# Designing a minibinder for a CopG family regulator

The target, a CopG family transcriptional regulator from Cyanobacteriota: MTITTVGRPRRNRLTDRVNYKLDRDIRGILSRIADRQGRTEGAQVEQTILFYEACQRLNHEGESITMDAINSKINQIWDELIANEESNRS

The starting binder, 87 residues long: SKDEEKFHANMDSAKEDLKILKRIAEKKGNKYAIKVSNFAIEQVDKDKEEVKEEAKTMTKDELKAFMRGKLGQVEAMIGAVILMLLQ

A model of the two together, with the target as the first chain:
């Protein structure tokens, strides 16, 4: 999965610290996901949120779930996030 | 190859995680989580077969990148189902 932004590196984005209570079995699955990918659990949560939102958008639009459609929505979500960041600078 | 064996083991492990999540989704009556879990389980099988075919013609570096991409997509689907179940 590749996310590309034109003319803006993703480094230097603001972060927040958050805490979650998770079912132990679900947390175990999250930990395995991160281990298989070599990611921290935090980074895995970010990827997970993007995939979740993409799926939700496809569902609301009545579109079929395919990997191409999901990836297209993820790119669209990033475009919106970047646009909102520029809008909020003032 | 060693990388290919690891990929298939990781995909099998991911598939088992999806089955666990599907069972949880069924107990909760979360129809969309069930639907996405089923899609993801099917995608694991498709990706494993595709990697077997591509291993016949790709270089080792190309295959490694291809496998990483396929596993990453499946892992993102697992995460998405987890979020659906946290609601």

The target's site is mostly helical. One stretch combines hydrophobic Ile26, Ile29 and Ile33 with polar Arg32, Arg36 and Gln37, and another includes Phe51, Tyr52, Cys55, Asn59 and Met67.

Every structure and binding effect described here is computed, not measured. Each mutant is made from and compared with the reference, the best design so far. At first this is the starting binder, which has no reliable placement on the target.

## L71V

Binder Leu71, in helix 3, has no defined contacts yet. Does L71V improve predicted recognition of the target?

No, it is essentially unaffected. The shorter valine only grazes target Gln37.

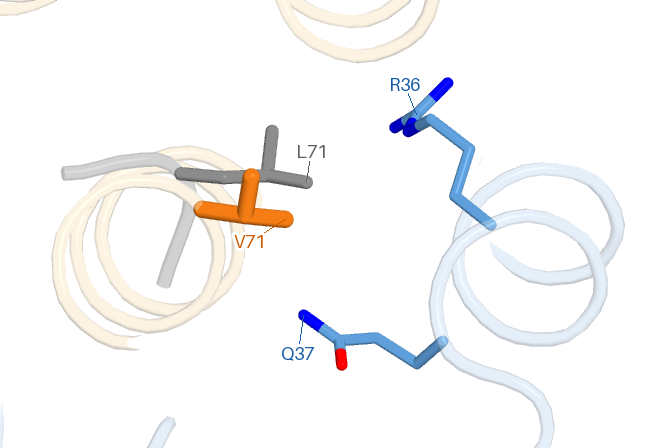
L71V beside target Arg36 and Gln37, with the old side chain gray, the new one orange and target residues blue. Throughout, dashed lines are the polar contacts of just the one model drawn; the description keeps to bonds found in a majority of the models.

## R68H+L71M

Binder Arg68 and Leu71, both in helix 3, lack established partners. What does R68H+L71M mean for target engagement?

Probably no change, by the prediction. His68 brushes target Gln37, and Met71 brushes target Arg36 and Gln37, apparently too lightly to matter.

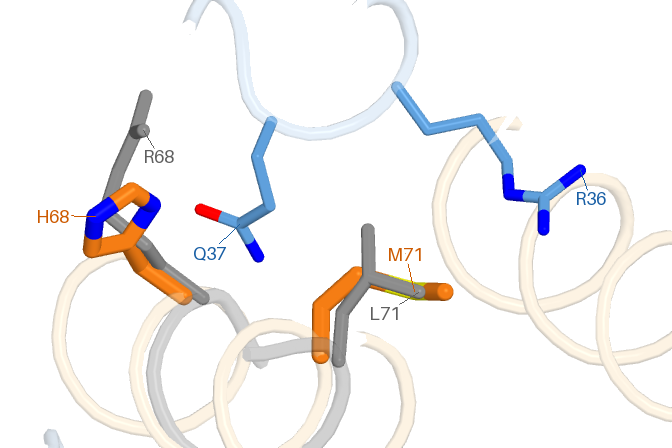
R68H+L71M near target Arg36 and Gln37.

## A76L+M77R

Binder Ala76 and Met77 lie further along helix 3, also without known partners. Is A76L+M77R predicted to strengthen or weaken binding?

It is predicted to weaken it. The mutant adds bulk and charge, but it has no dependable placement either, so contacts cannot explain the loss.

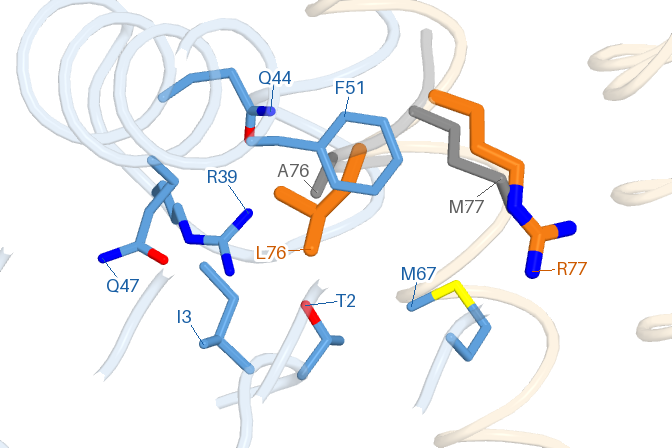
A76L+M77R with target residues including Gln44, Phe51 and Met67.

## S13D+G72Y

Binder Ser13 in helix 1 and Gly72 in helix 3 have no assigned contacts. How does S13D+G72Y change binding?

It leaves predicted binding as is. With the added carboxylate and aromatic ring, the binder's position remains uncertain.

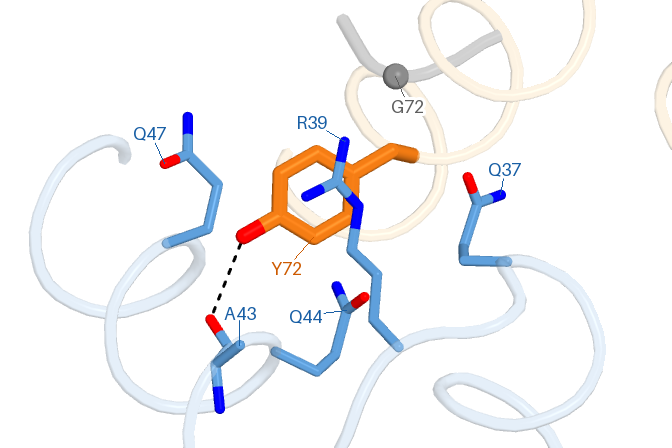
G72Y with target Gln37, Arg39 and Gln44.

## E75D+M77I

Binder Glu75 and Met77, in helix 3, have no settled contacts. Does E75D+M77I confer improved recognition?

Yes, predicted recognition improves, and this mutant becomes the reference. The binder now docks in a defined way. Asp75 forms a salt bridge with target Arg36, hydrogen-bonds to target Gln37 and rests against target Ile33, while Ile77 meets target Phe51 and Met67. A short acid and a branched hydrophobe plausibly anchor both stretches of the site, though their shares cannot be separated.

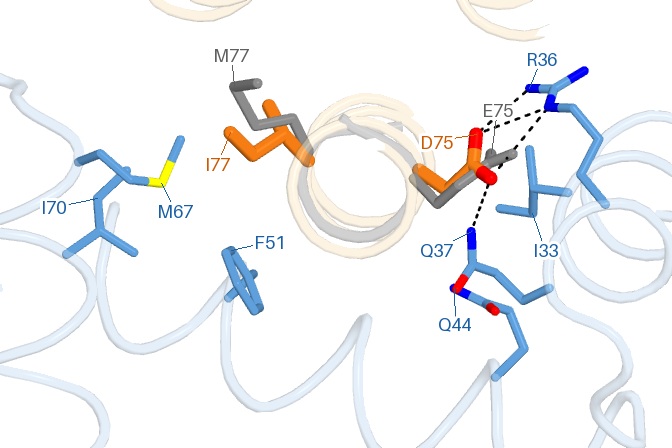
E75D+M77I with target Ile33, Arg36, Gln37, Phe51 and Met67.

## D75W+L83I

In binder helix 3, Asp75 bonds with target Arg36 and Gln37, and Leu83 lies against target Thr48, Ile49 and Tyr52. Predict the consequence of D75W+L83I for engagement.

Much weaker engagement is expected, and the defined docking is lost. Replacing the salt-bridging acid with a bulky ring is a likely cause, but Ile83 may contribute.

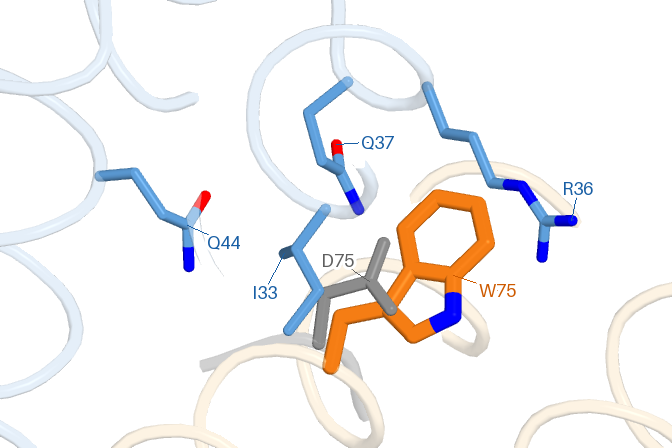
D75W with target Ile33, Arg36 and Gln37.

## A14N+D75V

Binder Ala14, in helix 1, skims target Arg36, the charged partner of binder Asp75. Should A14N+D75V strengthen or weaken binding?

The prediction is weaker binding. Asn14 hydrogen-bonds to target Arg36, but Val75 keeps only target Ile33. Binder Ser13 and Leu71 also let go of that arginine, while binder Leu86 gains target Ile26. The new contacts seemingly cannot replace the salt bridge.

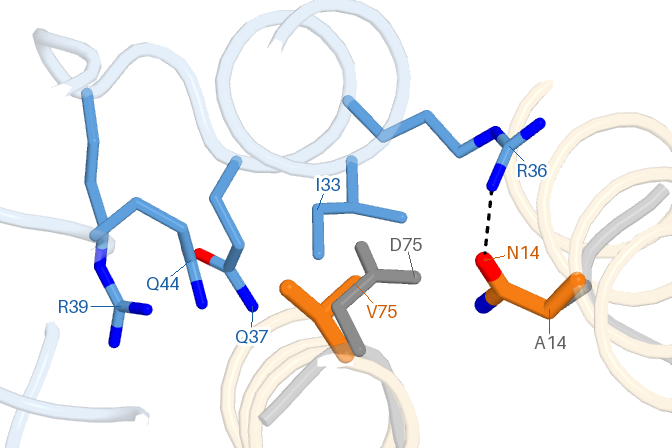
A14N+D75V with target Ile33, Arg36 and Gln37.

## G72Q+D75L

Binder Gly72 just reaches target Gln37, which hydrogen-bonds to binder Asp75. What does G72Q+D75L do to binding?

It sharply erodes predicted binding, leaving no trustworthy placement. Every mutant that removes Asp75 fares worse, which suggests the acid matters, although each carries a second mutation.

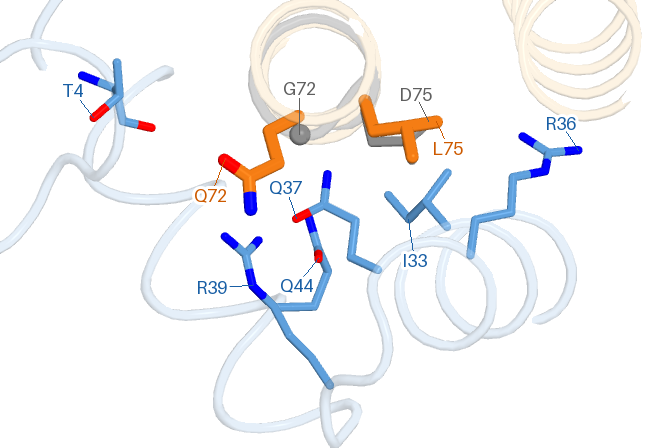
G72Q+D75L with target Ile33, Arg36 and Gln37.

## R68K+A80I

In binder helix 3, Arg68 grazes target Gln37, and Ala80 sits against target Phe51 and Tyr52. Does R68K+A80I improve recognition?

No, predicted recognition is about the same. Lys68 has no lasting contact, and Ile80 keeps both aromatic partners as the binder shifts. Binder Ile20 and Ile24 gain target Ile29 and Ile26, while binder Tyr32 loses target Cys55 and Asn59, so gains and losses may cancel.

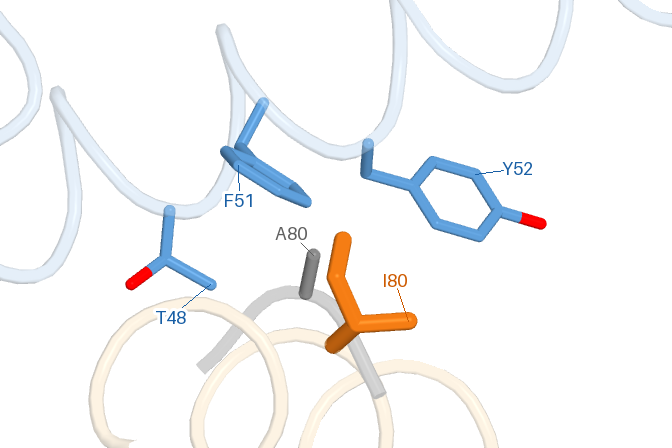
A80I with target Thr48, Phe51 and Tyr52.

## N10H

Binder Asn10, in helix 1, leans on target Arg36. What follows from N10H for engagement?

Probably weaker engagement, as computed, with no reliable docking. The larger histidine ring may fit poorly beside the arginine, but no modelled contacts confirm this.

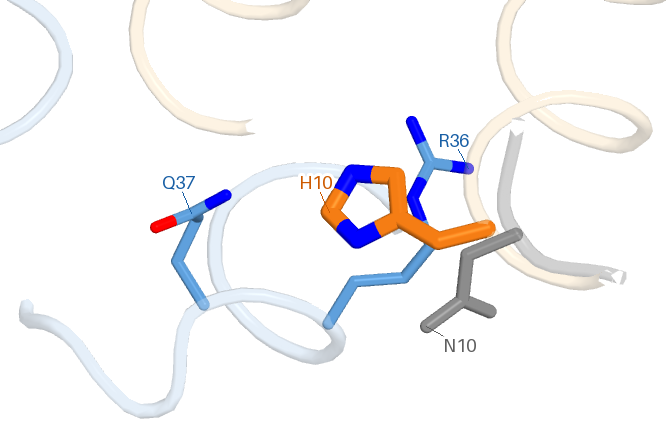
N10H with target Arg36 and Gln37.

## Q87S

Gln87, the binder's last residue, hydrogen-bonds to target Tyr52. Is Q87S predicted to strengthen or weaken binding?

Neither; predicted binding stays about the same. Serine hardly reaches the tyrosine, suggesting that this terminal hydrogen bond adds little.

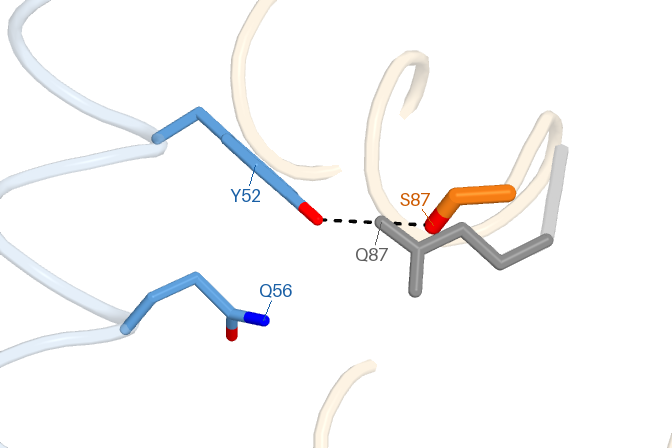
Q87S with target Tyr52 and Gln56.

## Y32L

Binder Tyr32, in helix 2, contacts target Cys55, Asn59 and Ile65 and hydrogen-bonds to the cysteine's backbone. How does Y32L change binding?

It boosts predicted binding and joins the reference. Leu32 nestles against target Gln56 and Asn59. Binder Lys35 gains a hydrogen bond to target Asn59 and contact with target Ile65, and binder Ile24 reaches target Ile26. The smaller side chain may let the helices settle better, despite losing the bonds from binder Asp17 to target Arg36 and binder Gln87 to target Tyr52.

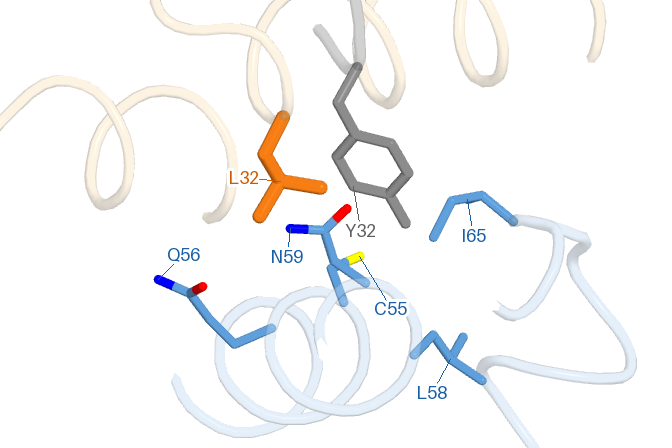
Y32L with target Cys55, Gln56, Asn59 and Ile65.

## L71V+Q73K

In binder helix 3, Leu71 now rests on target Arg36, and Gln73 lightly touches target Phe51, Met67 and Asn71. Does L71V+Q73K confer improved recognition?

No, predicted recognition worsens greatly, and the placement becomes uncertain. Valine may lose the packing, or lysine's charge may suit the hydrophobic patch poorly. L71V alone is neutral in the starting binder, but that design has no defined interface to lose.

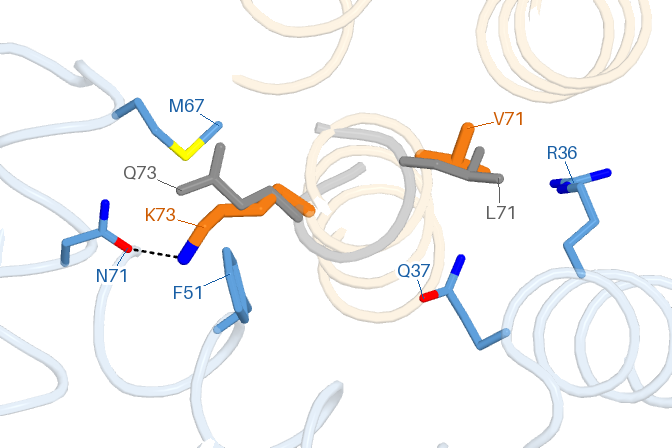
L71V+Q73K with target Arg36, Phe51, Met67 and Asn71.

## I77M+A80I

Binder Ile77 contacts target Phe51 and Met67, and binder Ala80 contacts target Phe51 and Tyr52. Predict the effect of I77M+A80I on engagement.

Far weaker engagement is predicted, without a dependable docking. Restoring flexible methionine while enlarging position 80 may spoil the fit around target Phe51.

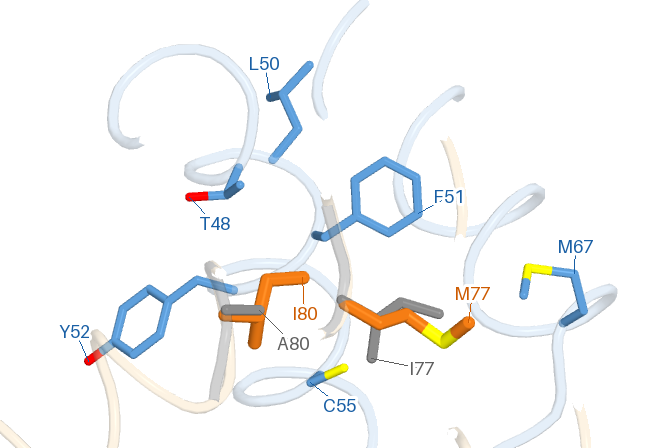
I77M+A80I overlaid on the reference's pose, with target Phe51, Tyr52 and Met67.

## S13E+G72R

Binder Ser13 skims target Arg32 and Arg36, and binder Gly72 skims target Gln37. Should S13E+G72R strengthen or weaken binding?

It is predicted to strengthen it, and both mutations enter the reference. Glu13 lies along target Arg32 and forms a salt bridge with target Arg36, while Arg72 presses against target Gln37. Charge pairing and added packing could both help; neither mutation is tested alone.

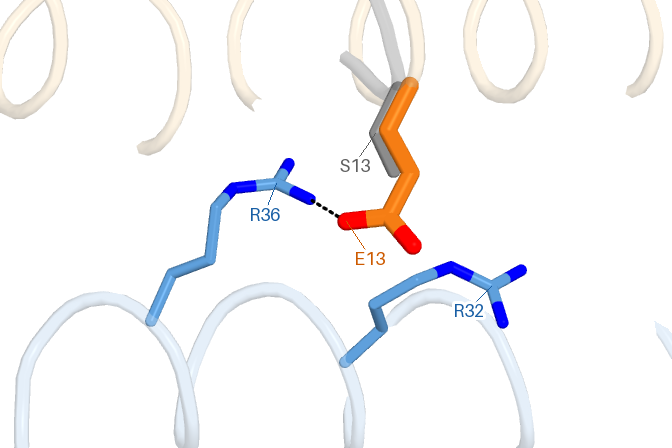
S13E with target Arg32 and Arg36.

## D17F

Binder Asp17, in helix 1, touches target Ile29 and now forms salt bridges with target Arg32 and Arg36. How does D17F affect binding?

Predicted binding is much the same, so Asp17 stays. Phe17 covers target Ile29, Arg32 and Ile33, and binder Asn10 gains a backbone hydrogen bond to target Arg36. These contacts may offset the lost salt bridges.

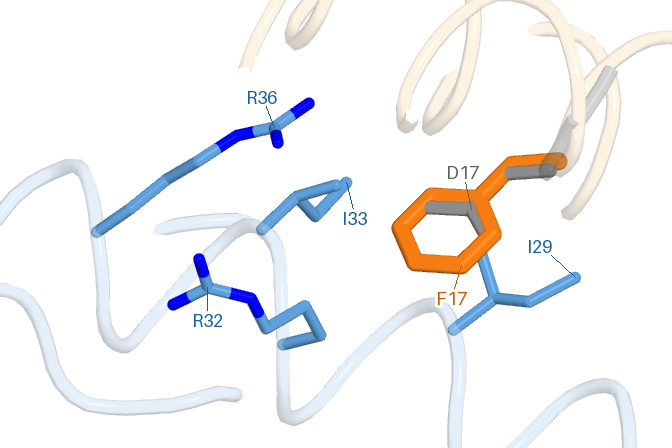
D17F with target Ile29, Arg32, Ile33 and Arg36.

## L32N+V36L

In binder helix 2, Leu32 meets target Gln56 and Asn59, and Val36 meets target Cys55. Does L32N+V36L improve recognition?

No, predicted recognition is far worse. The binder shifts, and neither new side chain holds a contact. Binder Lys35 loses target Asn59 and Ile65, and binder Phe39 also leaves that isoleucine. Binder Leu83 gains target Thr48, apparently too little to make up for loosening helix 2.

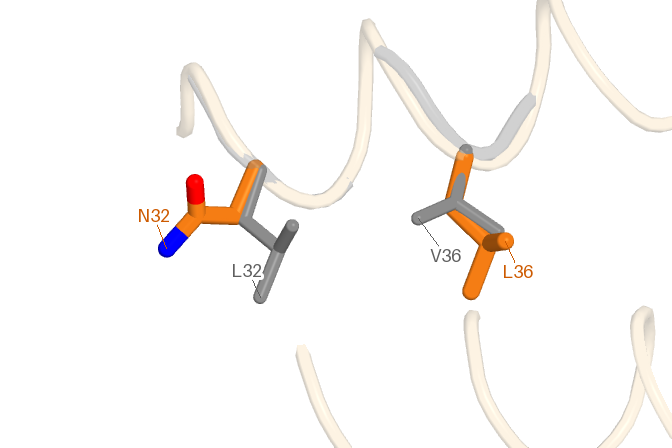
L32N+V36L, with the old binder overlaid on the new pose and no target residue near enough to draw.

## A80I

Binder Ala80 still sits against target Phe51 and Tyr52. What does A80I alone mean for engagement?

Weaker engagement is predicted. Ile80 keeps only target Phe51, and the binder moves. Its Ile20 and Leu83 gain target Asp25 and Thr48, but its Leu32 loses target Gln56 and Asn59, and its Lys35 loses the hydrogen bond to that asparagine. Bulk here seems to displace helix 2, a cost perhaps balanced in R68K+A80I, which still has Tyr32.

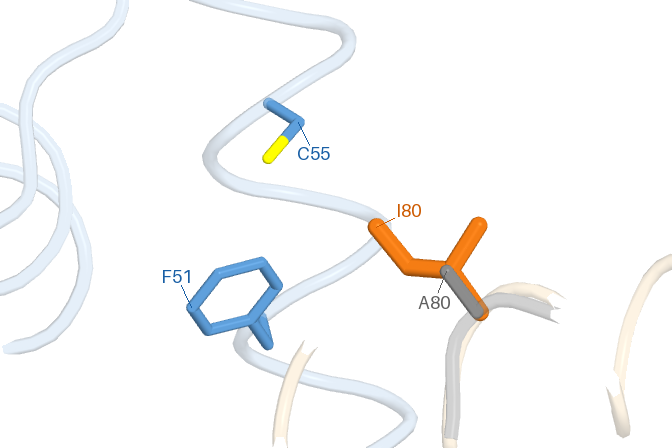
A80I with target Phe51 and Cys55, the old binder overlaid on the new pose.

## What this target wants from a binder

The best design carries S13E+Y32L+G72R+E75D+M77I. Its interface is confidently modelled, and it is predicted to bind far better than the start.

Its sequence: SKDEEKFHANMDEAKEDLKILKRIAEKKGNKLAIKVSNFAIEQVDKDKEEVKEEAKTMTKDELKAFMRGKLRQVDAIIGAVILMLLQ

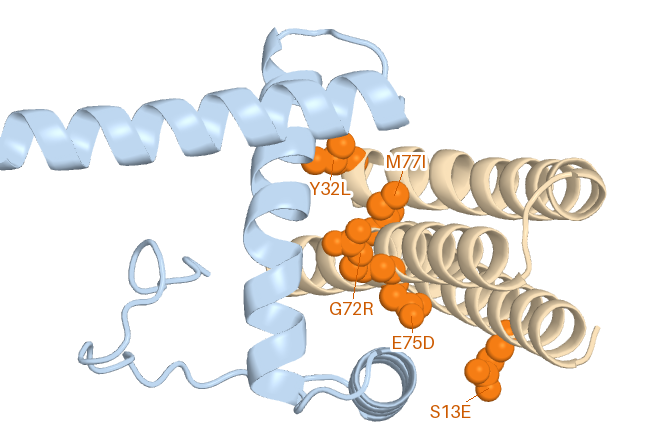
The final complex, with the target pale blue, the binder pale orange and side chains that differ from the start as orange spheres.

The predictions favor acids facing target Arg32 and Arg36. Binder Asp75, paired with the latter, has the most support, joined by Glu13, while position 17 accepts aspartate or phenylalanine. Binder Asn10, Leu71 and Arg72 add packing around target Arg36 and Gln37.

They also favor hydrophobic side chains around target Phe51, Tyr52 and Met67, supplied by binder Ile77, a small Ala80 and Leu83. In helix 2, leucine is preferred to tyrosine at 32, alongside binder Lys35 and Val36, which contact target Asn59 and Cys55 respectively. The binder's terminal glutamine appears replaceable.

The predictions argue against hydrophobic replacements for binder Asp75, histidine at 10 and isoleucine at 80. They also disfavor A76L+M77R, L71V+Q73K, I77M+A80I and L32N+V36L, although each of those results belongs to the pair.